# Substitutions in a nanobody against a Clostridioides difficile GGDEF domain-containing protein

A leucine set among the asparagines of a helix marks this site on the target, a GGDEF domain-containing protein from Clostridioides difficile. All structures and binding effects described here are computed, and none is measured.

Target: MILFKRISNPTYTDFANTDYLTGLKNRNAFEIDMNNLNNSNLKNLISIISIDLDGLKKINDKFGHQTGDLYIKQASKIIQYVINKKYIVYRIGGDEYIIILKNLSHKEINNIINNINLKIVEENSTNELKLSMSIGYAIFDEKVDVSLFDTYRRADSQMYDNKRKINKQYQ

Starting nanobody: QVQLQESGGGLVQAGGSLRLSCVASGRIFSSNMVVWFRQAPGKERKFVAAIGNGLSAYAESVKGRFTISRDNAKNTVHLQMNSLKPEDTAVYYCHSLDVLFGEHYWGKGTQVTVSS

Predicted starting complex, target first:
């Protein structure tokens, strides 16, 4: 069941590009924005952070989908807090978030990711529902990427590599 | 290759102060997130404080009493612990996450004992 609701003033057409649960841009918006950037002169400036929520299926199975929805919203709030509207954040699947970044170094991207992890640790110290994210990123690299979708795939691959390395949840 | 070493623990009377240090050897970790955890006997490890880039966070139980800080030149993170209470008794661990390689580093811990 998908509930359609007013996402922002003043238009209802924005719901086609907005995730109703979190208010973030959705998969449709992500694909449109990626195609536009890929065909633009900004392509060489783009970096992508890929984020996967750990344990969402287990939370849904154990505590129900309403609790899973709270988990998703909490993750969204943390990401949006750190990003503070400087970059576009998408939720493109049940447990997957993407951030499109522009003109940032490895150090600047690492700082963003470190601050996301810091907020997770802080939230987990006061909440019973422990949040965990697996995070990867990639900077567009013309030597290995044909398109920004290749950059996304590399970010996604790093995220999964990090997921496999971390068996214990960051508390 | 990276090793974390905690120091500064010890025995202190309630109301006293201690300053813990976490020193990293190997690669420079000046931009890595560093977290202090503590573990009392028979209890789960709990978050105490964290420092990132431009942000710090504290567990509610230590807020206002503990201060985390970083000296990038010395690749060192400090935890200043004031107004210590017996419930602060624990082994204190520092932890660093290298997000580029997805590597977690832990120190061996330093004992803090607060007598009443």
């Amino acid at each position: 069941m998908i509930l359609f609701k007013r996402i922002s003033n003043p238009t209802y057409t924005d719901f086609a590009n907005t995730d109703y649960l979190t208010g973030l841009k959705n998969r449709n918006a992500f694909e449109i924005d990626m195609n536009n950037l890929n065909n633009s002169n900004l392509k060489n400036l783009i970096s992508i952070i890929s984020i996967d929520l750990d344990g969402l299926k287990k939370i849904n199975d154990k505590f129900g989908h309403q609790t899973g929805d709270l988990y998703i919203k909490q993750a969204s709030k943390i990401i949006q807090y750190v990003i503070n509207k400087k970059y576009i954040v998408y939720r493109i699947g049940g447990d997957e978030y993407i951030i499109i970044l522009k003109n940032l170094s490895h150090k600047e991207i690492n700082n963003i990711i470190n601050n996301i992890n810091l907020k997770i640790v802080e939230e987990n110290s006061t909440n019973e529902l422990k949040l965990s994210m697996s995070i990867g990123y990639a900077i567009f690299d013309e030597k290995v990427d044909v398109s920004l979708f290749d950059t996304y795939r590399r970010a996604d691959s790093q995220m999964y590599d990090n997921k496999r390395k971390i068996n214990k949840q960051y508390q | 290759q990276v090793q974390l070493q905690e120091s500064g623990g010890g025995l202190v009377q309630a109301g006293g102060s201690l300053r813990l240090s976490c020193v990293a050897s190997g690669r420079i970790f000046s931009s890595n997130m560093v977290v202090w955890f503590r573990q009392a006997p028979g209890k789960e490890r709990k978050f105490v404080a964290a420092i990132g880039n431009g942000l710090s966070a504290y567990a509610e139980s230590v807020k206002g009493r503990f201060t985390i800080s970083r000296d990038n030149a010395k690749n060192t993170v400090h935890l200043q612990m004031n107004s210590l209470k017996p419930e602060d008794t624990a082994v204190y661990y520092c932890h660093s996450l290298d997000v580029l390689f997805g590597e977690h580093y832990w120190g061996k811990g330093t004992q803090v004992t607060v007598s009443s």

Numbering is sequential along each chain rather than by an antibody scheme. Initially, the binder's CDR1 and CDR2 gather around that leucine, target Leu118, while CDR3 reaches across to target Lys165. Each candidate is made from and compared with the reference, the best design so far.

## p.Leu100Val

In simulations, the p.Leu100Val candidate is predicted to bind about as favorably as the reference. In CDR3, Leu100 packs against target Tyr137 and hydrogen-bonds through its backbone to Gln158; the shorter valine only grazes both. Binder His104 also loses its packing on target Ile166. The reference stands.

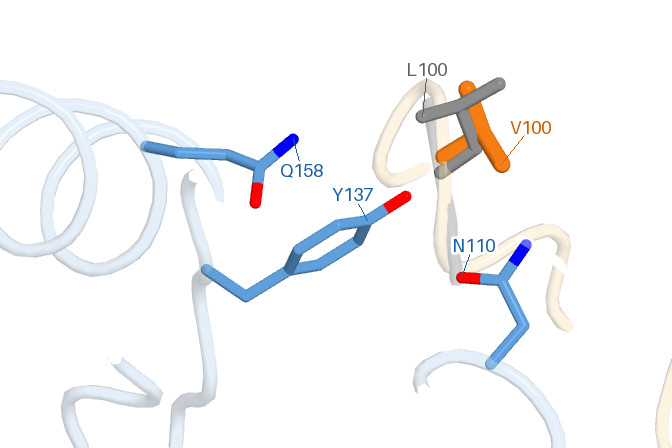
Close-up of p.Leu100Val (old side chain gray, new orange) with target Asn110, Tyr137 and Gln158 (blue). Each close-up shows one of several predicted models, with close polar atoms joined by dashes; a bond that most other predictions lack is treated as absent in the text.

## p.Gly52Ala and p.Glu103Leu

For p.Gly52Ala with p.Glu103Leu, the prediction is improved binding. Ala52 adds a methyl group to CDR2 near target Asn114, Asn115 and Leu118, touching them lightly, while Leu103 in CDR3 gives up a salt bridge to target Lys165. Some contacts elsewhere also lapse, leaving the gain unexplained. Both substitutions are carried forward.

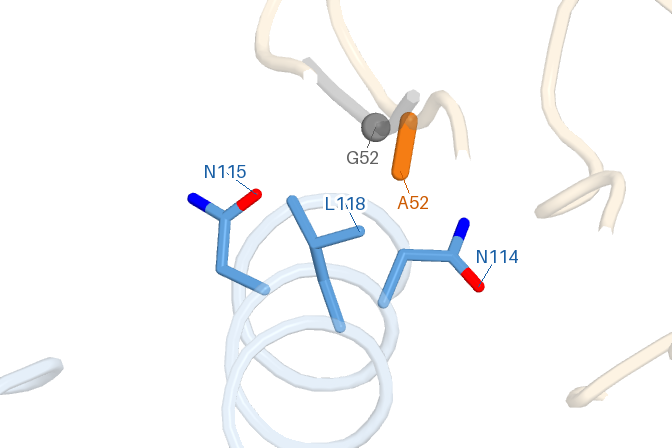
p.Gly52Ala with target Asn114, Asn115 and Leu118.

## p.Ala50Arg and p.Leu55Lys

Consider p.Ala50Arg with p.Leu55Lys: predicted affinity falls sharply, and no reliable pose emerges. Both original CDR2 residues lie lightly against target Leu118. Long, charged side chains may be hard to accommodate beside this hydrophobic residue. Neither is kept.

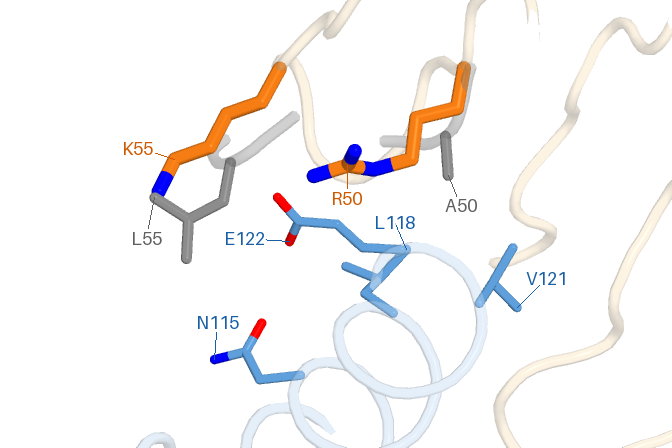
p.Ala50Arg and p.Leu55Lys with target Asn115, Leu118, Val121 and Glu122.

## p.Met33Ser, p.Phe101Gly and p.Gly102Asp

Together, p.Met33Ser, p.Phe101Gly and p.Gly102Asp are predicted to be much worse, and the binder cannot be placed with confidence. Serine lacks the reach with which Met33 in CDR1 covers target Asn117 and Leu118. The other two substitutions may disturb the CDR3 backbone where it bonds to target Lys165. The reference remains.

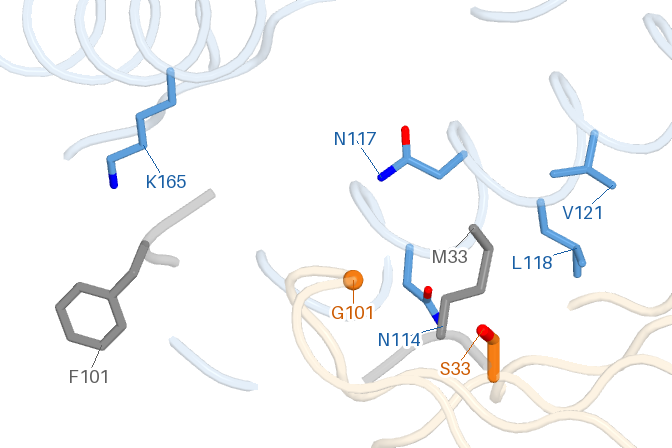
p.Met33Ser and p.Phe101Gly with target Asn114, Asn117, Leu118, Val121 and Lys165.

## p.Leu100Ile, p.Phe101Lys and p.Gly102Asn

The candidate carrying p.Leu100Ile, p.Phe101Lys and p.Gly102Asn is modelled to bind about as tightly as the reference. Ile100 adds packing on target Tyr137 and Asn102 hydrogen-bonds to target Asn162, but position 101 loses its backbone bond to Lys165. Gains and losses may cancel, and the set is dropped.

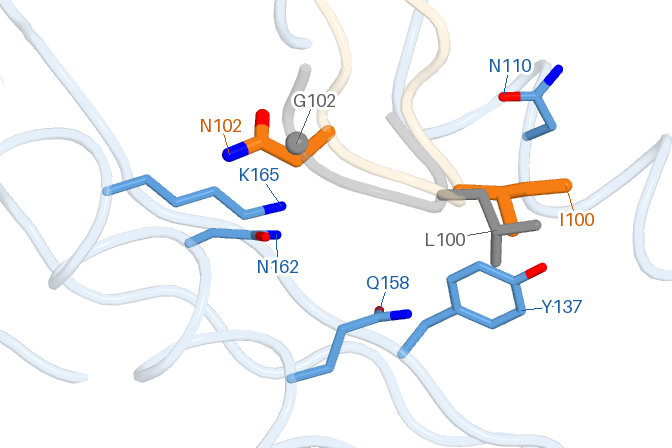
p.Leu100Ile and p.Gly102Asn with target Asn110, Tyr137, Gln158, Asn162 and Lys165.

## p.Val99Ile

Introducing p.Val99Ile has little effect on predicted binding. Both β-branched residues pack from CDR3 against target Ile113, so valine appears sufficient for this hydrophobic contact. It stays.

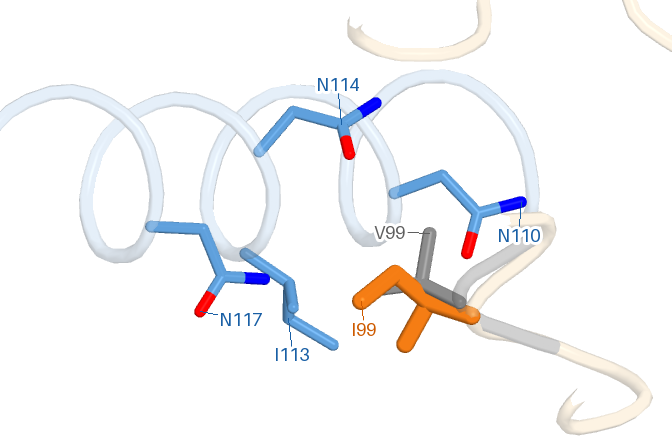
p.Val99Ile with target Asn110, Ile113, Asn114 and Asn117.

## p.Leu100Val with Ala52 and Leu103 present

In simulations on this background, the p.Leu100Val candidate is predicted to bind more favorably than the reference. Valine now preserves the backbone bond to target Gln158, which it loses in the starting design. That difference suggests a dependence on context, although it does not explain an advantage over leucine. Val100 is retained.

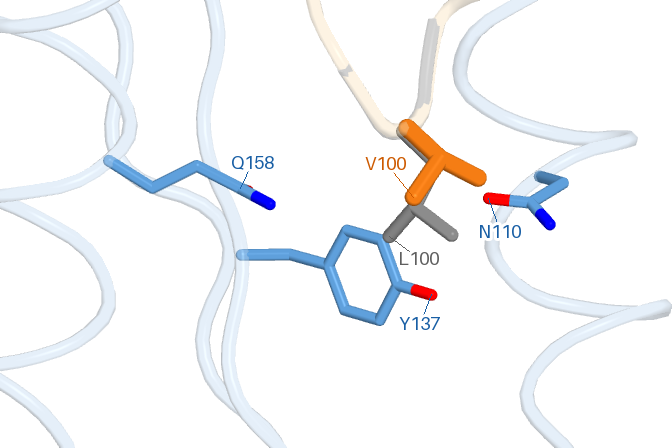
p.Leu100Val with target Asn110, Tyr137 and Gln158.

## p.Gly102Asn and p.Leu103Gly

For p.Gly102Asn with p.Leu103Gly, the prediction is weakened binding. Asn102 packs and hydrogen-bonds with target Asn162 and Lys165, which glycine only brushes, and position 103 stays marginal. However, binder Val100 loses its bond to target Gln158, suggesting a shifted loop. The pair is discarded.

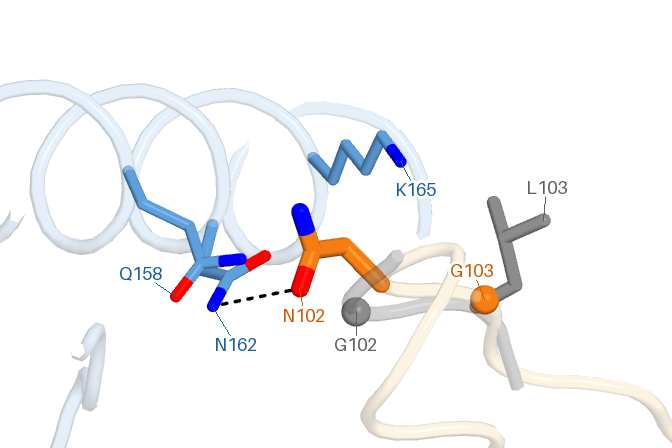
p.Gly102Asn and p.Leu103Gly with target Gln158, Asn162 and Lys165.

## p.Ser31Asp and p.Met33Leu

With p.Ser31Asp and p.Met33Leu in CDR1, predicted affinity rises. Asp31 keeps the backbone bond to target Asn114 and adds a salt bridge to Lys107. Leu33 preserves packing on target Asn117 and Leu118 and gains its own backbone bond to Asn114. Either could contribute, and both enter the reference.

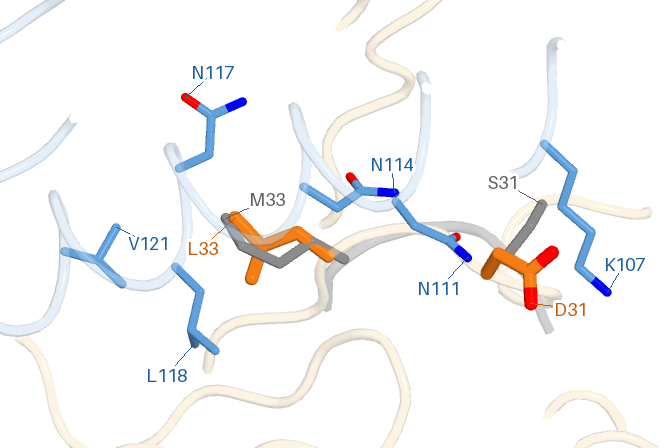
p.Met33Leu and p.Ser31Asp with target Lys107, Asn111, Asn114, Asn117, Leu118 and Val121.

## p.Ala50Met and p.His104Ile

The verdict on p.Ala50Met with p.His104Ile is much worse predicted binding, without a dependable pose. Ala50 sits close to target Leu118 and Val121, where methionine may be too large. In CDR3, isoleucine removes a polar ring near target Ile166 and Gln169. Neither substitution is adopted.

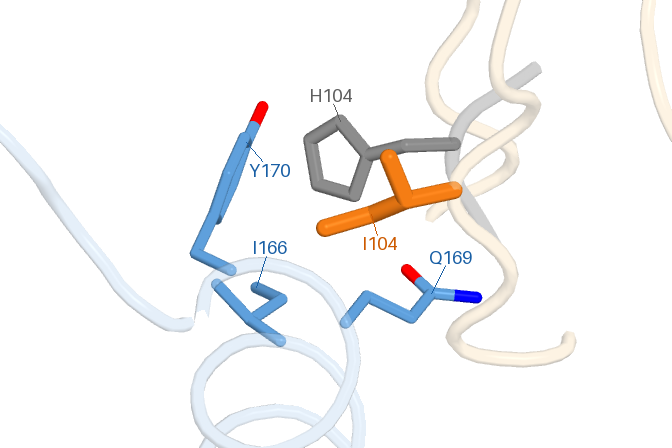
p.His104Ile with target Ile166, Gln169 and Tyr170.

## p.Leu97Phe, p.Phe101Arg and p.Gly102Asn

The candidate with p.Leu97Phe, p.Phe101Arg and p.Gly102Asn is expected to bind less tightly than the reference. Asn102 packs on target Asn162, but Phe97 loses leucine's packing on Asn117. CDR3 also forfeits its backbone bonds to target Gln158 and Lys165, and binder Asp31 its salt bridge. The reference is unchanged.

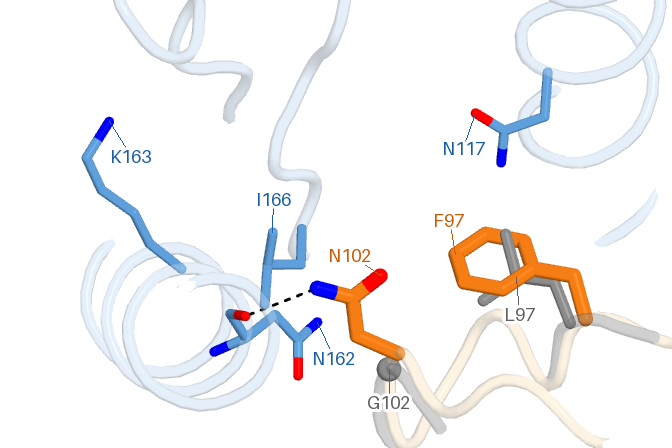
p.Gly102Asn and p.Leu97Phe with target Asn117, Asn162, Lys163 and Ile166.

## p.Asp31Ser, p.Val100Pro and p.Gly102Pro

Introducing p.Asp31Ser, p.Val100Pro and p.Gly102Pro impairs predicted binding. Ser31 cannot form the salt bridge to target Lys107. The prolines pack on target Tyr137 and Asn162, and a backbone bond to Asn162 replaces those to Gln158 and Lys165. Their rigid rings plausibly reshape CDR3, and the candidate is set aside.

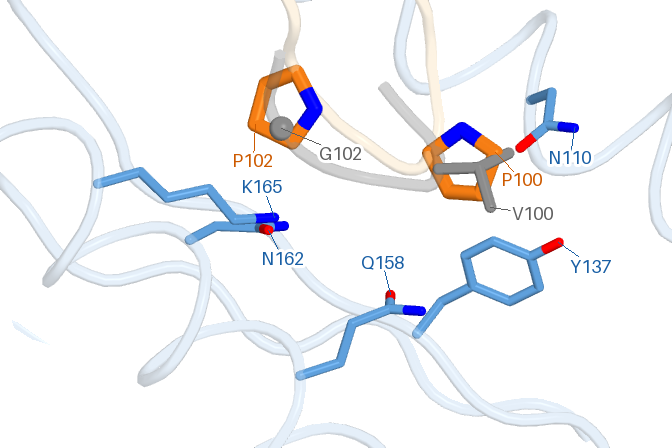
p.Val100Pro and p.Gly102Pro with target Asn110, Tyr137, Gln158, Asn162 and Lys165.

## p.Asp31Thr

In simulations, the p.Asp31Thr candidate is predicted to bind about as favorably as the reference. Threonine keeps the backbone bond to target Asn114 but loses the salt bridge to Lys107. The charge thus seems dispensable, which points indirectly to Leu33 in the earlier CDR1 gain. Asp31 remains.

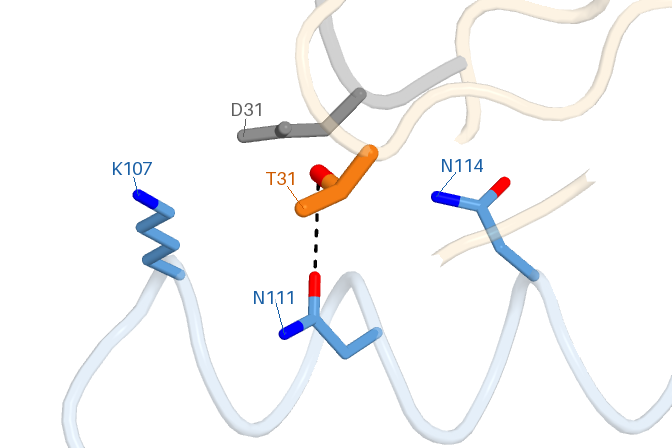
p.Asp31Thr with target Lys107, Asn111 and Asn114.

## p.Val35Thr, p.Leu97Ile and p.Phe101Arg

For p.Val35Thr, p.Leu97Ile and p.Phe101Arg, the prediction is improved binding. Thr35, like valine, only skims target Val121, and Ile97 eases off Asn117. Arg101 preserves the backbone bond to target Lys165. Although the bond to target Gln158 lapses, binder Leu103 now packs on Lys165 and His104 gains a backbone bond to Gln169. CDR3 may be better seated, and all three substitutions are carried forward.

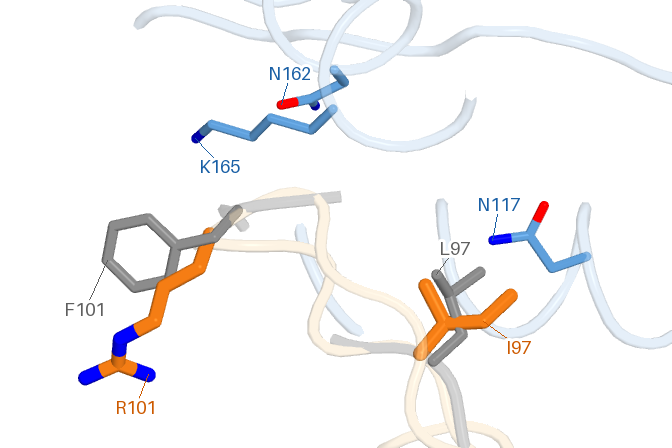
p.Phe101Arg and p.Leu97Ile with target Asn117, Asn162 and Lys165.

## p.Gly102Asn

Consider p.Gly102Asn alone: predicted affinity is lowered. Asparagine packs on target Asn162 and hydrogen-bonds to its backbone, yet binder Leu103 loses its packing on Lys165. Glycine's small size or backbone freedom may matter more than the added bond, and Gly102 stays.

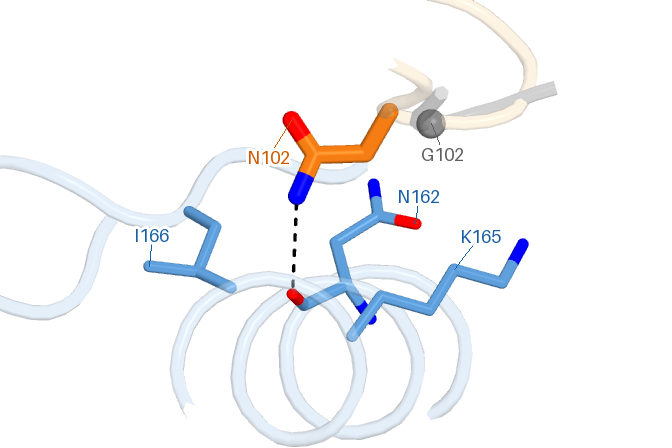
p.Gly102Asn with target Asn162, Lys165 and Ile166.

## p.Leu33Phe, p.Ala52Trp and p.Gly102Thr

Taken together, p.Leu33Phe, p.Ala52Trp and p.Gly102Thr are predicted to be far worse, yielding no trustworthy pose. Leu33 and Ala52 already pack against target Leu118, so aromatic rings probably crowd the helix. Thr102 may also constrain CDR3. None is retained.

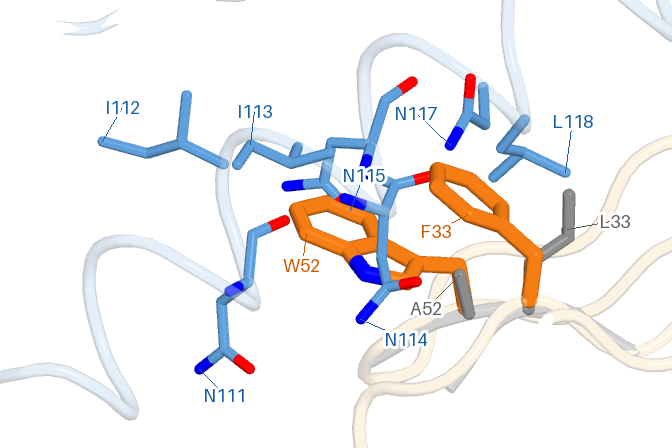
p.Leu33Phe and p.Ala52Trp, laid onto the reference pose, with target Asn114, Asn115, Asn117 and Leu118.

## p.Asn32Asp and p.Gly102Asn

The candidate with p.Asn32Asp and p.Gly102Asn is modelled to bind far less tightly than the reference. Asn102 again engages target Asn162, and Asp32 in CDR1, like asparagine, scarcely meets Asn114. However, binder Leu33 loses its bond to Asn114, and Ala52 its packing on Asn114 and Leu118. The drop exceeds that with p.Gly102Asn alone, suggesting that the new charge unsettles this region. The pair is dropped.

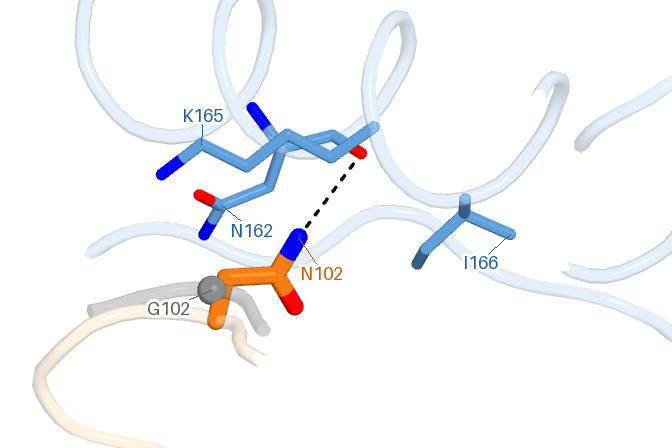
p.Gly102Asn with target Asn162, Lys165 and Ile166.

## The final design

The best design overall is the candidate that adds p.Val35Thr, p.Leu97Ile and p.Phe101Arg, and it inherits Asp31, Leu33, Ala52, Val100 and Leu103. Its interface is modelled with confidence, and its predicted binding is far better than that of the starting nanobody.

Final nanobody: QVQLQESGGGLVQAGGSLRLSCVASGRIFSDNLVTWFRQAPGKERKFVAAIANGLSAYAESVKGRFTISRDNAKNTVHLQMNSLKPEDTAVYYCHSIDVVRGLHYWGKGTQVTVSS

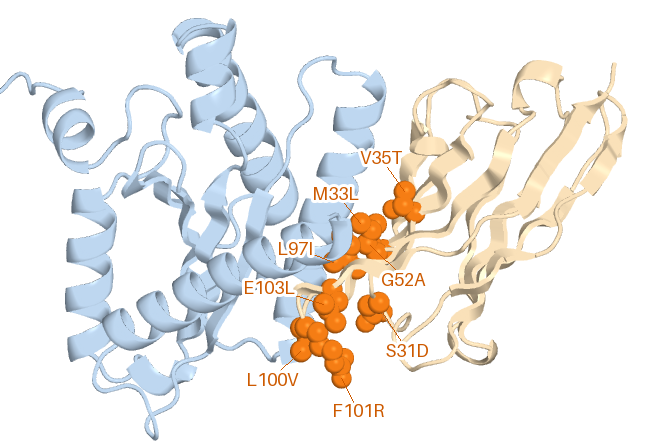
The whole final complex, with the target pale blue, the binder pale orange and side chains that differ from the start as orange spheres.

## What the predictions favor

Around target Leu118, the predictions favor compact aliphatic side chains: leucine at binder position 33 and alanine at 50 and 52. Target Asn114 takes backbone bonds from binder positions 31 and 33, and the amide of binder Asn53 bonds to target Asn111 and Asn115. Binder Val99 packs on target Ile113, and framework Phe47 on Val121 and Ser125.

On the other side of the site, the favored CDR3 has valine at 100, a backbone bond from Arg101 to target Lys165, glycine at 102, and Leu103 packed against the same lysine. The rings of binder His104 and framework Trp106 meet target Tyr170. Salt bridges to target Lys107 and Lys165 appear optional.

The predictions argue against replacing Gly102, even to gain a hydrogen bond. On the less direct evidence of combined substitutions, they also disfavor bulky or charged residues beside target Leu118, serine at binder position 33, aspartate at 32, and prolines at 100 and 102.